# Swapping side chains on a minibinder for an ACT domain-containing protein

Our target was an ACT domain-containing protein from a Candidatus Woesearchaeota archaeon.

Target sequence: MTSTKQLEMFVRLVMPDNIALTAKHTLLKMGFKLADLRREDYFRFEADAKNTEELKNLLAKTDVLANANKHKVSFDLERDGTKILVTEIDNTSQGLLHTLRERLGFAQIHAASNGTLWTFIGCTEEDAVKMTKELLINEHYQEFKVLQ

Starting binder sequence: MSERERRKRRLLRSLWRFHQEQAAEFREEARRVFEENGGSPEEAEDVVAEFRLFFRRIIRKLQ

Predicted structure:
Amino acid sequence: MTSTKQLEMFVRLVMPDNIALTAKHTLLKMGFKLADLRREDYFRFEADAKNTEELKNLLAKTDVLANANKHKVSFDLERDGTKILVTEIDNTSQGLLHTLRERLGFAQIHAASNGTLWTFIGCTEEDAVKMTKELLINEHYQEFKVLQ
Amino acid sequence: MSERERRKRRLLRSLWRFHQEQAAEFREEARRVFEENGGSPEEAEDVVAEFRLFFRRIIRKLQ
């Protein structure tokens, strides 16, 4: 029996992330209170897979998603803080899906999307939303949601 | 020049100073860490380039 599974993939730098540090510094200078700010590349896939562990291993080795020299990969959403997912409004991820299916042979993947995941530590969800609107998105090209 | 514009200029100068203080150390740390993981100097420069682009976005957003 084959079922469609949804899979989330999180990609972060193996070193301290200066983009996140600069964003945190800027928000603090703007008057917000924040204990920590983290950033990851985010991917979501829909796939026909009986056992997702093999698919995870293949995805983690796929250079268009992550580079083992630069990144650490996880497939589990950490439960700390407020999670804000930023995505581009007109980015259908058709290029990513095409690459995965047609060039890399992931015939089992039927949908793919990507974005940037920001984790806010030491503030309310309301403040995280305000900080995102004030600094972390270009509202002309990007949207966001609280990821639960 | 208005008080709002003075506050904005002070913020932008603070961000430029922060960027200057961090950039050289970040580049050297990226080269070291990626070399230890089997990476190349080009891969470290890619991460530095992403940082520079993000910083310009912040500056543009705040202006």

Every structure and outcome here was computed rather than measured, with each swap judged by how a model rated the predicted interface.

## Design 1: L11I+F54S

With L11I+F54S, the binder was predicted to hold the target far more loosely. Its Leu11, in helix 1, had rested against target Lys29, and its Phe54, in helix 2, against target Ile19, Ala23 and Trp118. Neither replacement kept a steady contact, and the binder docked differently. Taking a ring off a hydrophobic patch was plausibly costly, but we could not separate the two swaps. The starting sequence remained our best so far, the incumbent.

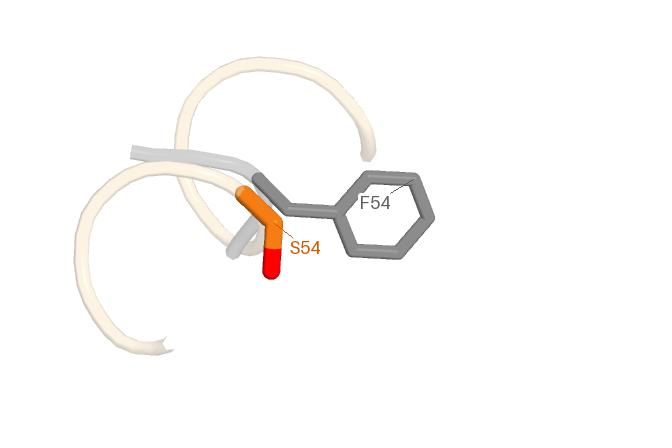
F54S, with the old binder laid onto the new pose, the old side chain gray and the new one orange; target residues, blue elsewhere, are too distant to be drawn. Only one of the repeated predictions is pictured each time, with dashes for its possible hydrogen bonds; some don't hold up in repeat predictions, and the text doesn't count them.

## Design 2: A30L

A30L made the modelled binding far worse. The binder's small Ala30, in helix 1, had sat against target Met15, and with leucine there, the complex could not be placed with confidence. Perhaps the larger side chain had no room. We kept alanine.

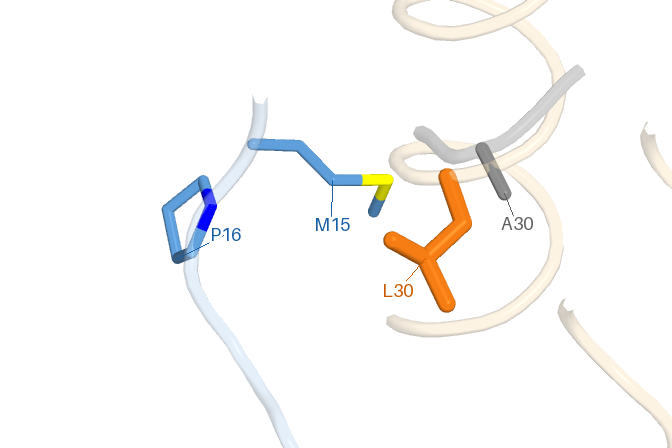
A30L, laid onto the earlier pose, beside target Met15 and Pro16.

## Design 3: F34Y+K61A

The verdict on F34Y+K61A was much poorer predicted binding. Binder Phe34 had touched target Val14, Met15 and Lys70. Binder Lys61 had lain along target Glu134 and Leu135, hydrogen-bonding to the backbone of Lys133 and Ile137. Alanine cannot make those bonds, and tyrosine adds a hydroxyl to accommodate, but no reliable pose emerged, and either could have been responsible. Both were dropped.

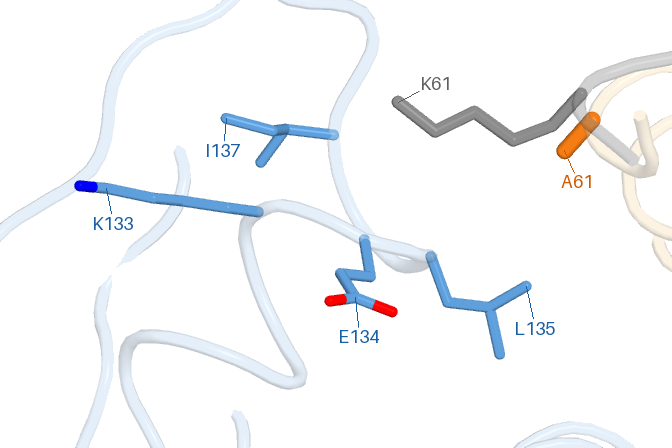
K61A, laid onto the earlier pose, with target Lys133, Glu134, Leu135 and Ile137.

## Design 4: F26Y+E29R

Introducing F26Y+E29R increased the predicted affinity. In helix 1, binder residue 26 lay against target Met15 and Asn18 both before and after, and residue 29 stayed against Met15, so the contacts did not explain the gain. A hydroxyl and a positive charge may have suited this partly polar stretch, which includes target Asp17. Both swaps entered the new incumbent.

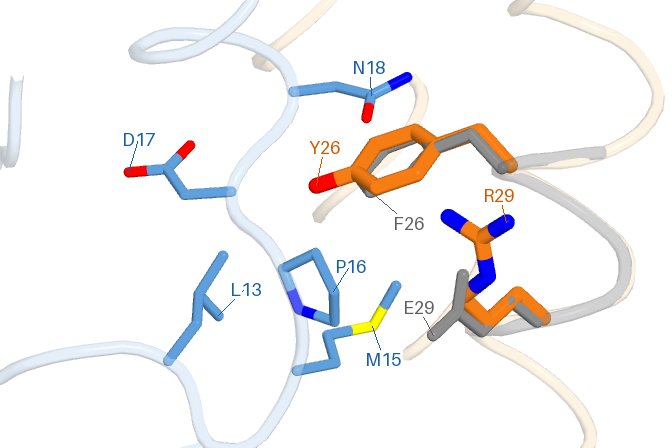
F26Y+E29R with target Leu13, Met15, Pro16, Asp17 and Asn18.

## Design 5: L11E

The binder bearing L11E was expected to stick far worse than the incumbent. You might imagine glutamate pairing with target Lys29, but it only grazed the side chain that leucine had leaned on. Binder Ser14 gained a hydrogen bond to that lysine, and binder Phe51 reached target Thr22, without making up the loss. Position 11 seemed to prefer nonpolar contact with the lysine's carbon chain, and leucine stayed.

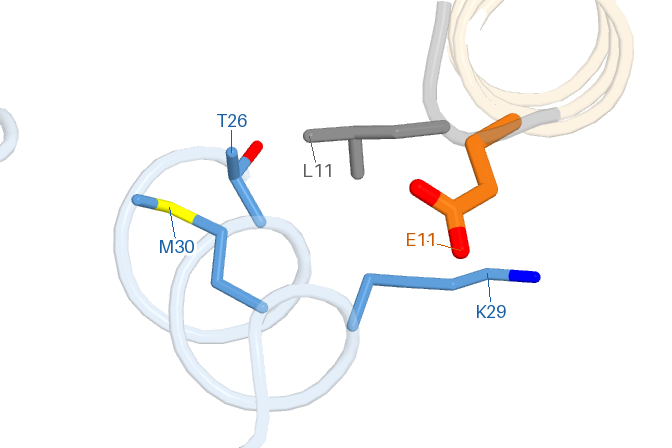
L11E with target Thr26, Lys29 and Met30.

## Design 6: R57F

With R57F, the binder was predicted to hold the target more tightly. The incumbent's Arg57, in helix 2, had only brushed target Leu136 and Gln142. Phenylalanine settled against target Leu136, Ile137 and Asn138, and binder Lys61 regained its hydrogen bond to the backbone of target Lys133. A ring probably covered this partly hydrophobic surface better than a flexible, charged chain. We carried R57F forward.

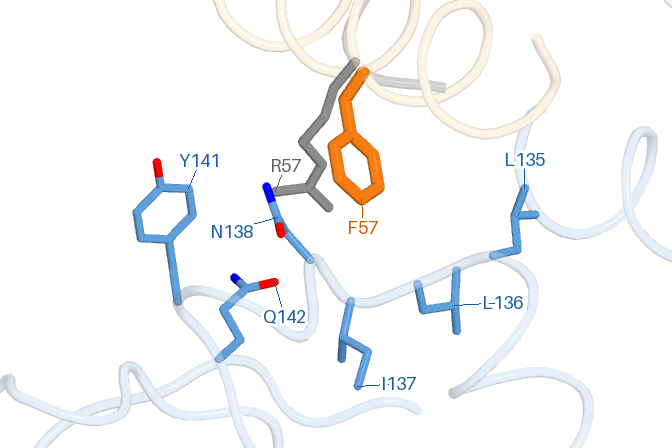
R57F with target Leu135, Leu136, Ile137, Asn138, Tyr141 and Gln142.

## Design 7: S14N+F34W

S14N+F34W made the computed binding far worse. Binder Ser14 had hydrogen-bonded to target His25, while binder Phe34 had fitted against target Val14, Met15 and Lys70. Tryptophan may have been too bulky there, but with two swaps and no trustworthy pose, that remained a guess. The incumbent stood.

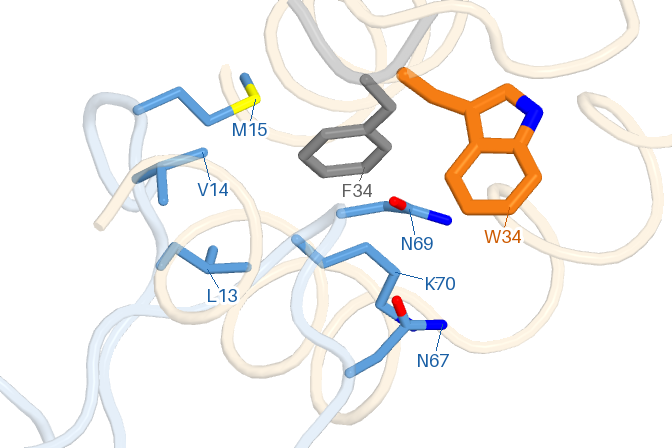
F34W, laid onto the earlier pose, with target residues including Val14, Met15 and Lys70.

## Design 8: F54V

For F54V, the result was much poorer predicted binding. The model could no longer dock the binder convincingly. Valine is hydrophobic, but probably too short to span target Ile19, Ala23 and Trp118 as the ring had. This single swap supported our suspicion about F54S, and Phe54 stayed.

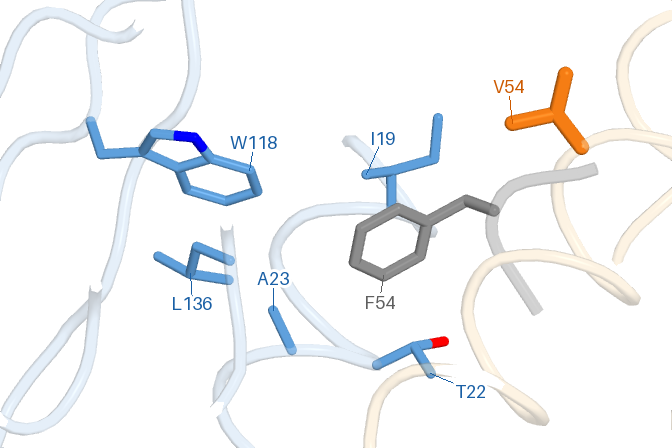
F54V, laid onto the earlier pose, with target residues including Ile19, Ala23 and Trp118.

## Design 9: L15T+G38T

Introducing L15T+G38T sharply decreased the predicted affinity. Binder Leu15 had pressed on target Thr26, and Gly38, in the binder's loop, had skimmed target Asn69. The variant had no dependable pose. Threonine could have shortened the reach of position 15, strained the loop, or both. We kept neither swap.

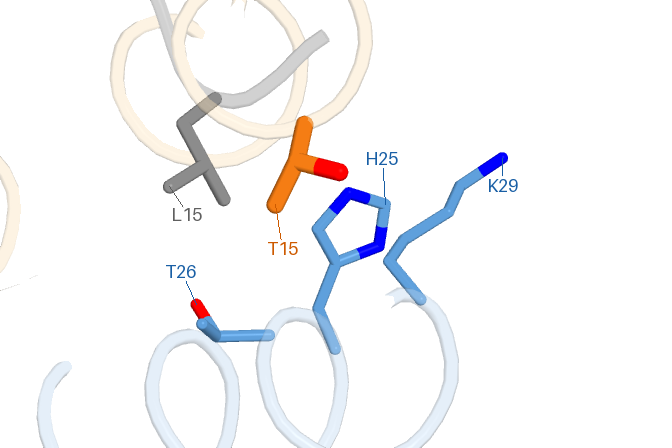
L15T, laid onto the earlier pose, with target His25, Thr26 and Lys29.

## Design 10: G39A

The binder bearing G39A was modelled as sticking far worse than the incumbent. This loop position hardly met target Asn69 before or after, but binder Glu43 lost its hydrogen bond to that residue. Glycine allows backbone angles that alanine disfavors, so the swap may have disturbed the turn into helix 2. Glycine remained.

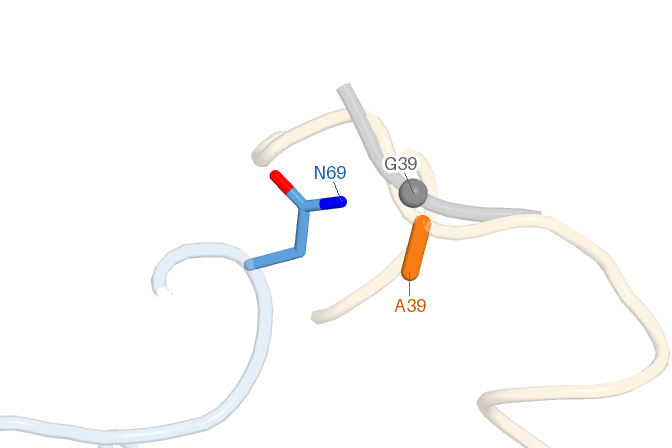
G39A beside target Asn69.

## Design 11: S14D

With S14D, the predicted binding was tighter. Aspartate kept serine's hydrogen bond from helix 1 to target His25 and added contact with target Lys29. A negative charge near histidine and lysine was a likely reason for the gain. This design became the incumbent.

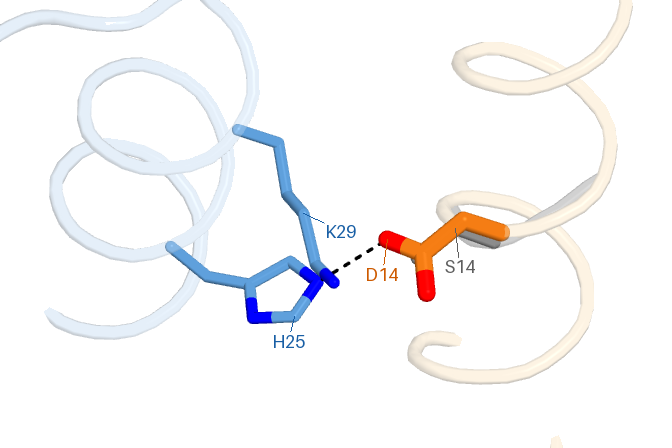
S14D with target His25 and Lys29.

## Design 12: A30L

A30L, now tried on the updated incumbent, again made the modelled binding far worse. This time we had a pose to inspect. Leucine still touched target Met15, but binder Phe18, Arg29 and Phe34 lost contact with target Leu21, Met15 and Val14, respectively. New contacts from binder Val47 to target Leu13 and from binder Phe51 to target Thr22 did not compensate. The extra bulk seemed to wedge helix 1 away, and we kept Ala30.

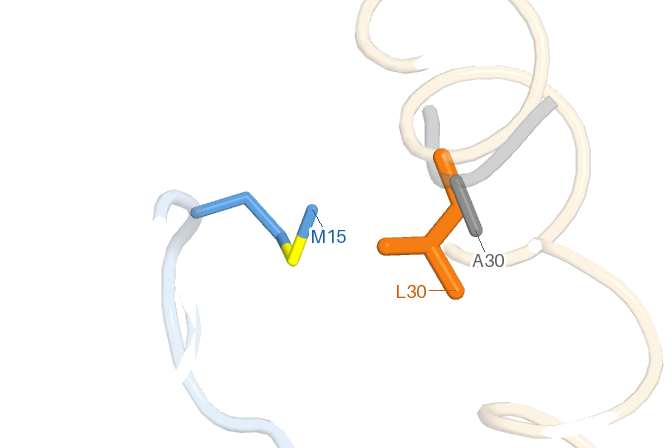
A30L beside target Met15.

## Design 13: A30I+F57R

The verdict on A30I+F57R was much poorer computed binding. Ile30 touched target Met15, but binder Tyr26 and Arg29 came off that methionine, and binder Phe34 off target Val14, echoing the apparent crowding by leucine. Arg57 traded the ring's close fit for glancing contact with target Leu136 and Gln142. Earlier single swaps suggested that both changes hurt, and neither was retained.

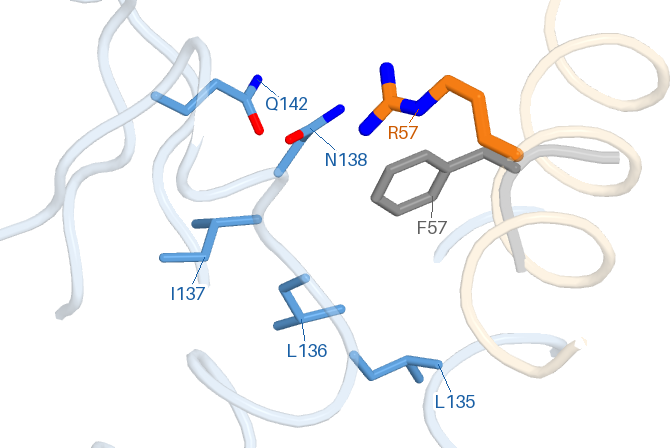
F57R with target Leu135, Leu136, Ile137, Asn138 and Gln142.

## Design 14: E50S

Introducing E50S decreased the predicted affinity, though less drastically than the earlier losses. Both side chains made only marginal contact with target Ile19, so the contacts offered no explanation. Serine's lower helix propensity might have unsettled helix 2. Glu50 stayed.

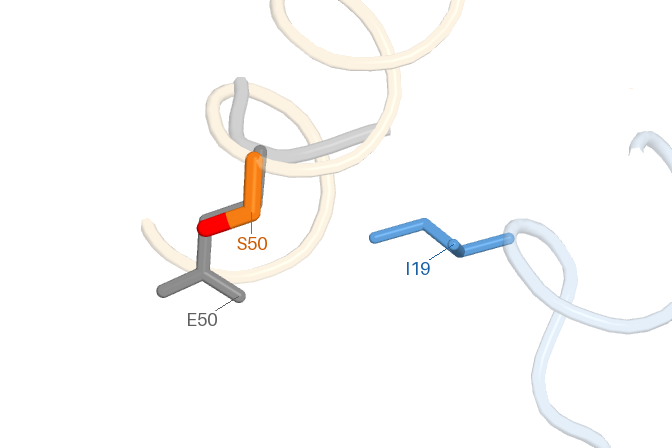
E50S beside target Ile19.

## Design 15: F18I+G39H

The binder bearing F18I+G39H was expected to stick far worse than the incumbent. Its Phe18 had covered target Leu21, Thr22 and His25, and its Gly39 had just reached target Asn69. Neither replacement held a steady contact, and the pose shifted. Binder Asp14 lost target His25 and Lys29, while binder Arg29 lost target Met15. Since replacing Gly39 alone had already been costly, we could not pin this on the missing ring. Both swaps were discarded.

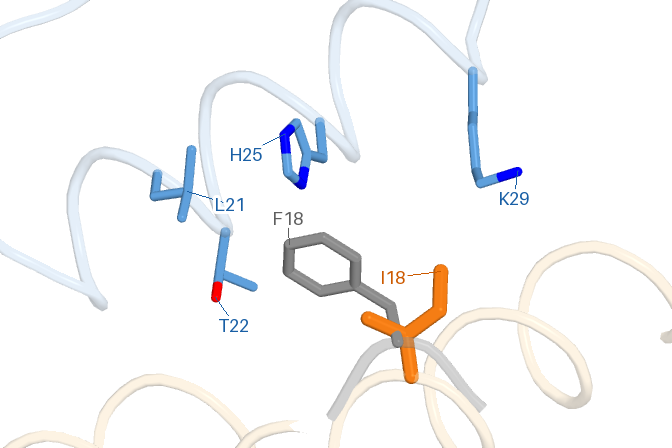
F18I with target Leu21, Thr22, His25 and Lys29.

## Design 16: Y26F

With Y26F, the binder was predicted to hold on far more loosely. Its Tyr26 had rested on target Met15 and Asn18, and removing just the hydroxyl left the docking uncertain. This reversal showed that tyrosine mattered to the prediction in this background, although the incumbent's contacts did not reveal why. We kept Tyr26.

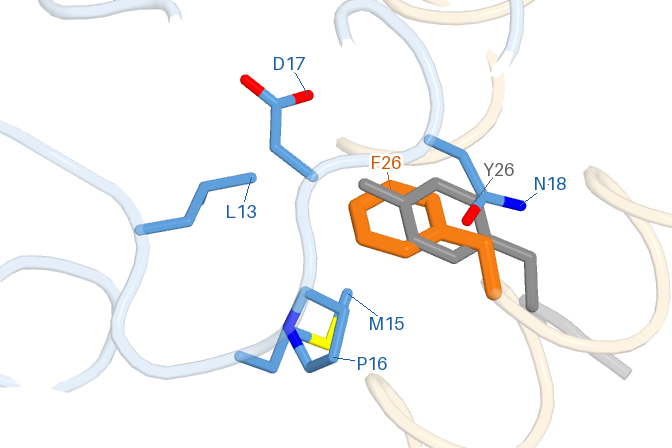
Y26F, laid onto the earlier pose, with target residues including Met15, Pro16 and Asn18.

## Design 17: F34Q

F34Q made the computed binding far worse. Glutamine formed a hydrogen bond to the backbone of target Asn69 but gave up the ring's contacts with Val14, Met15 and Lys70. Binder Arg29 picked up target Pro16, while binder Leu11 and Lys61 lost target Lys29 and Glu134, respectively. The polar bond apparently could not replace a well-fitted ring, so Phe34 remained.

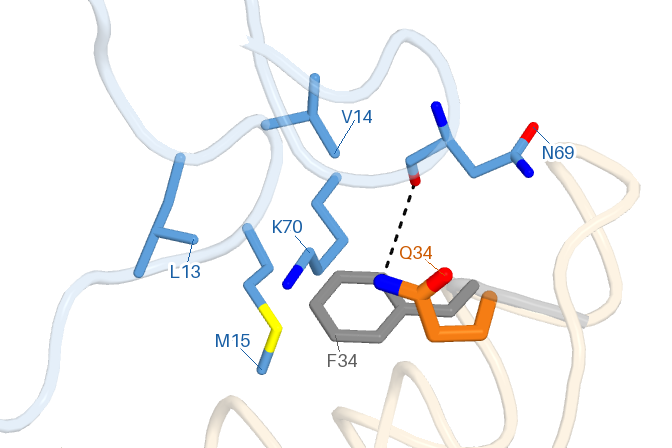
F34Q with target Leu13, Val14, Met15, Asn69 and Lys70.

## Design 18: E43I+F57M

For E43I+F57M, the result was much poorer predicted binding. In helix 2, Ile43 still touched target Lys70 but lacked glutamate's hydrogen bonds to Asn67 and Asn69. Met57 found no lasting partner where phenylalanine had covered target Leu136, Ile137 and Asn138. Binder Val47 did gain target Leu13, but either loss could have outweighed that. The incumbent stood.

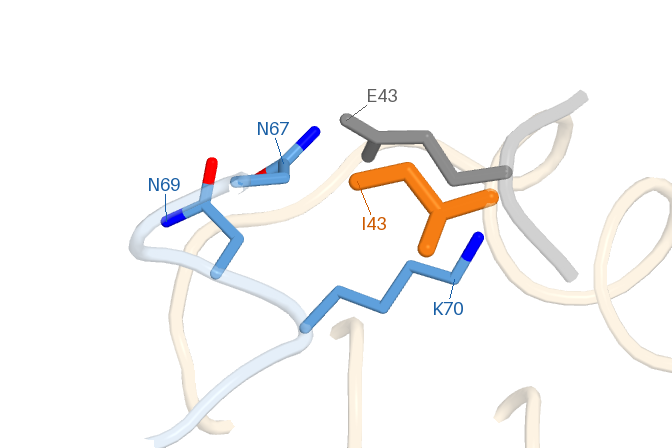
E43I with target Asn67, Asn69 and Lys70.

## Design 19: F51N

Introducing F51N left the predicted affinity about unchanged. Asparagine only skirted target Asn18 and Ile19, where the helix 2 ring had nestled, and binder Val33 lost target Met15. Other contacts may have compensated: binder Tyr26 hydrogen-bonded to the backbone of target Pro16, binder Arg29 met that proline, and binder Val47 reached target Leu13. With no clear gain, we kept Phe51.

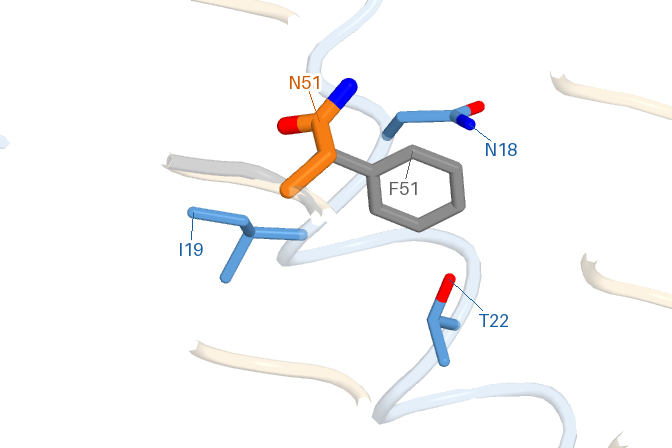
F51N with target Asn18, Ile19 and Thr22.

## The final binder: S14D+F26Y+E29R+R57F

The best overall was design 11, which had a confidently modelled interface and was predicted to bind far better than the start.

Final binder sequence: MSERERRKRRLLRDLWRFHQEQAAEYRERARRVFEENGGSPEEAEDVVAEFRLFFRFIIRKLQ

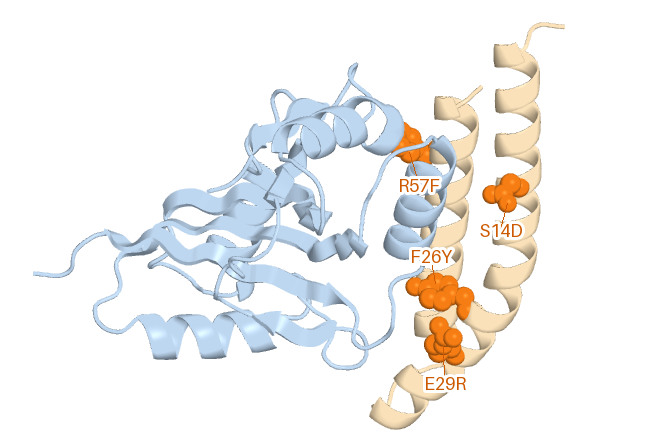
The final complex, with the target pale blue, the binder pale orange and the side chains changed from the start as orange spheres.

So what did this target want? On the binder's helix 1, the predictions favored an acidic Asp14 near target His25 and Lys29, with a nonpolar Leu11 against the same lysine. Around target Met15, they favored a small Ala30 between the binder's Tyr26, hydroxyl included, and Phe34. Binder Leu15, Phe18 and Arg29 also made contact, but none was tested alone.

On helix 2, they favored aromatic rings: Phe54 over target Ile19, Ala23 and Trp118, and Phe57 over target Leu136 to Asn138. Binder Glu43 and Lys61 supplied hydrogen bonds that looked worth keeping, though each was changed only alongside another swap. Position 51, by contrast, tolerated asparagine.

The things to avoid in the binder, by these predictions, were bulk at position 30, glutamate at 11, serine at 50, replacing the rings at 26, 34, 54 or 57, and adding a side chain at Gly39, however little that loop residue touched the target.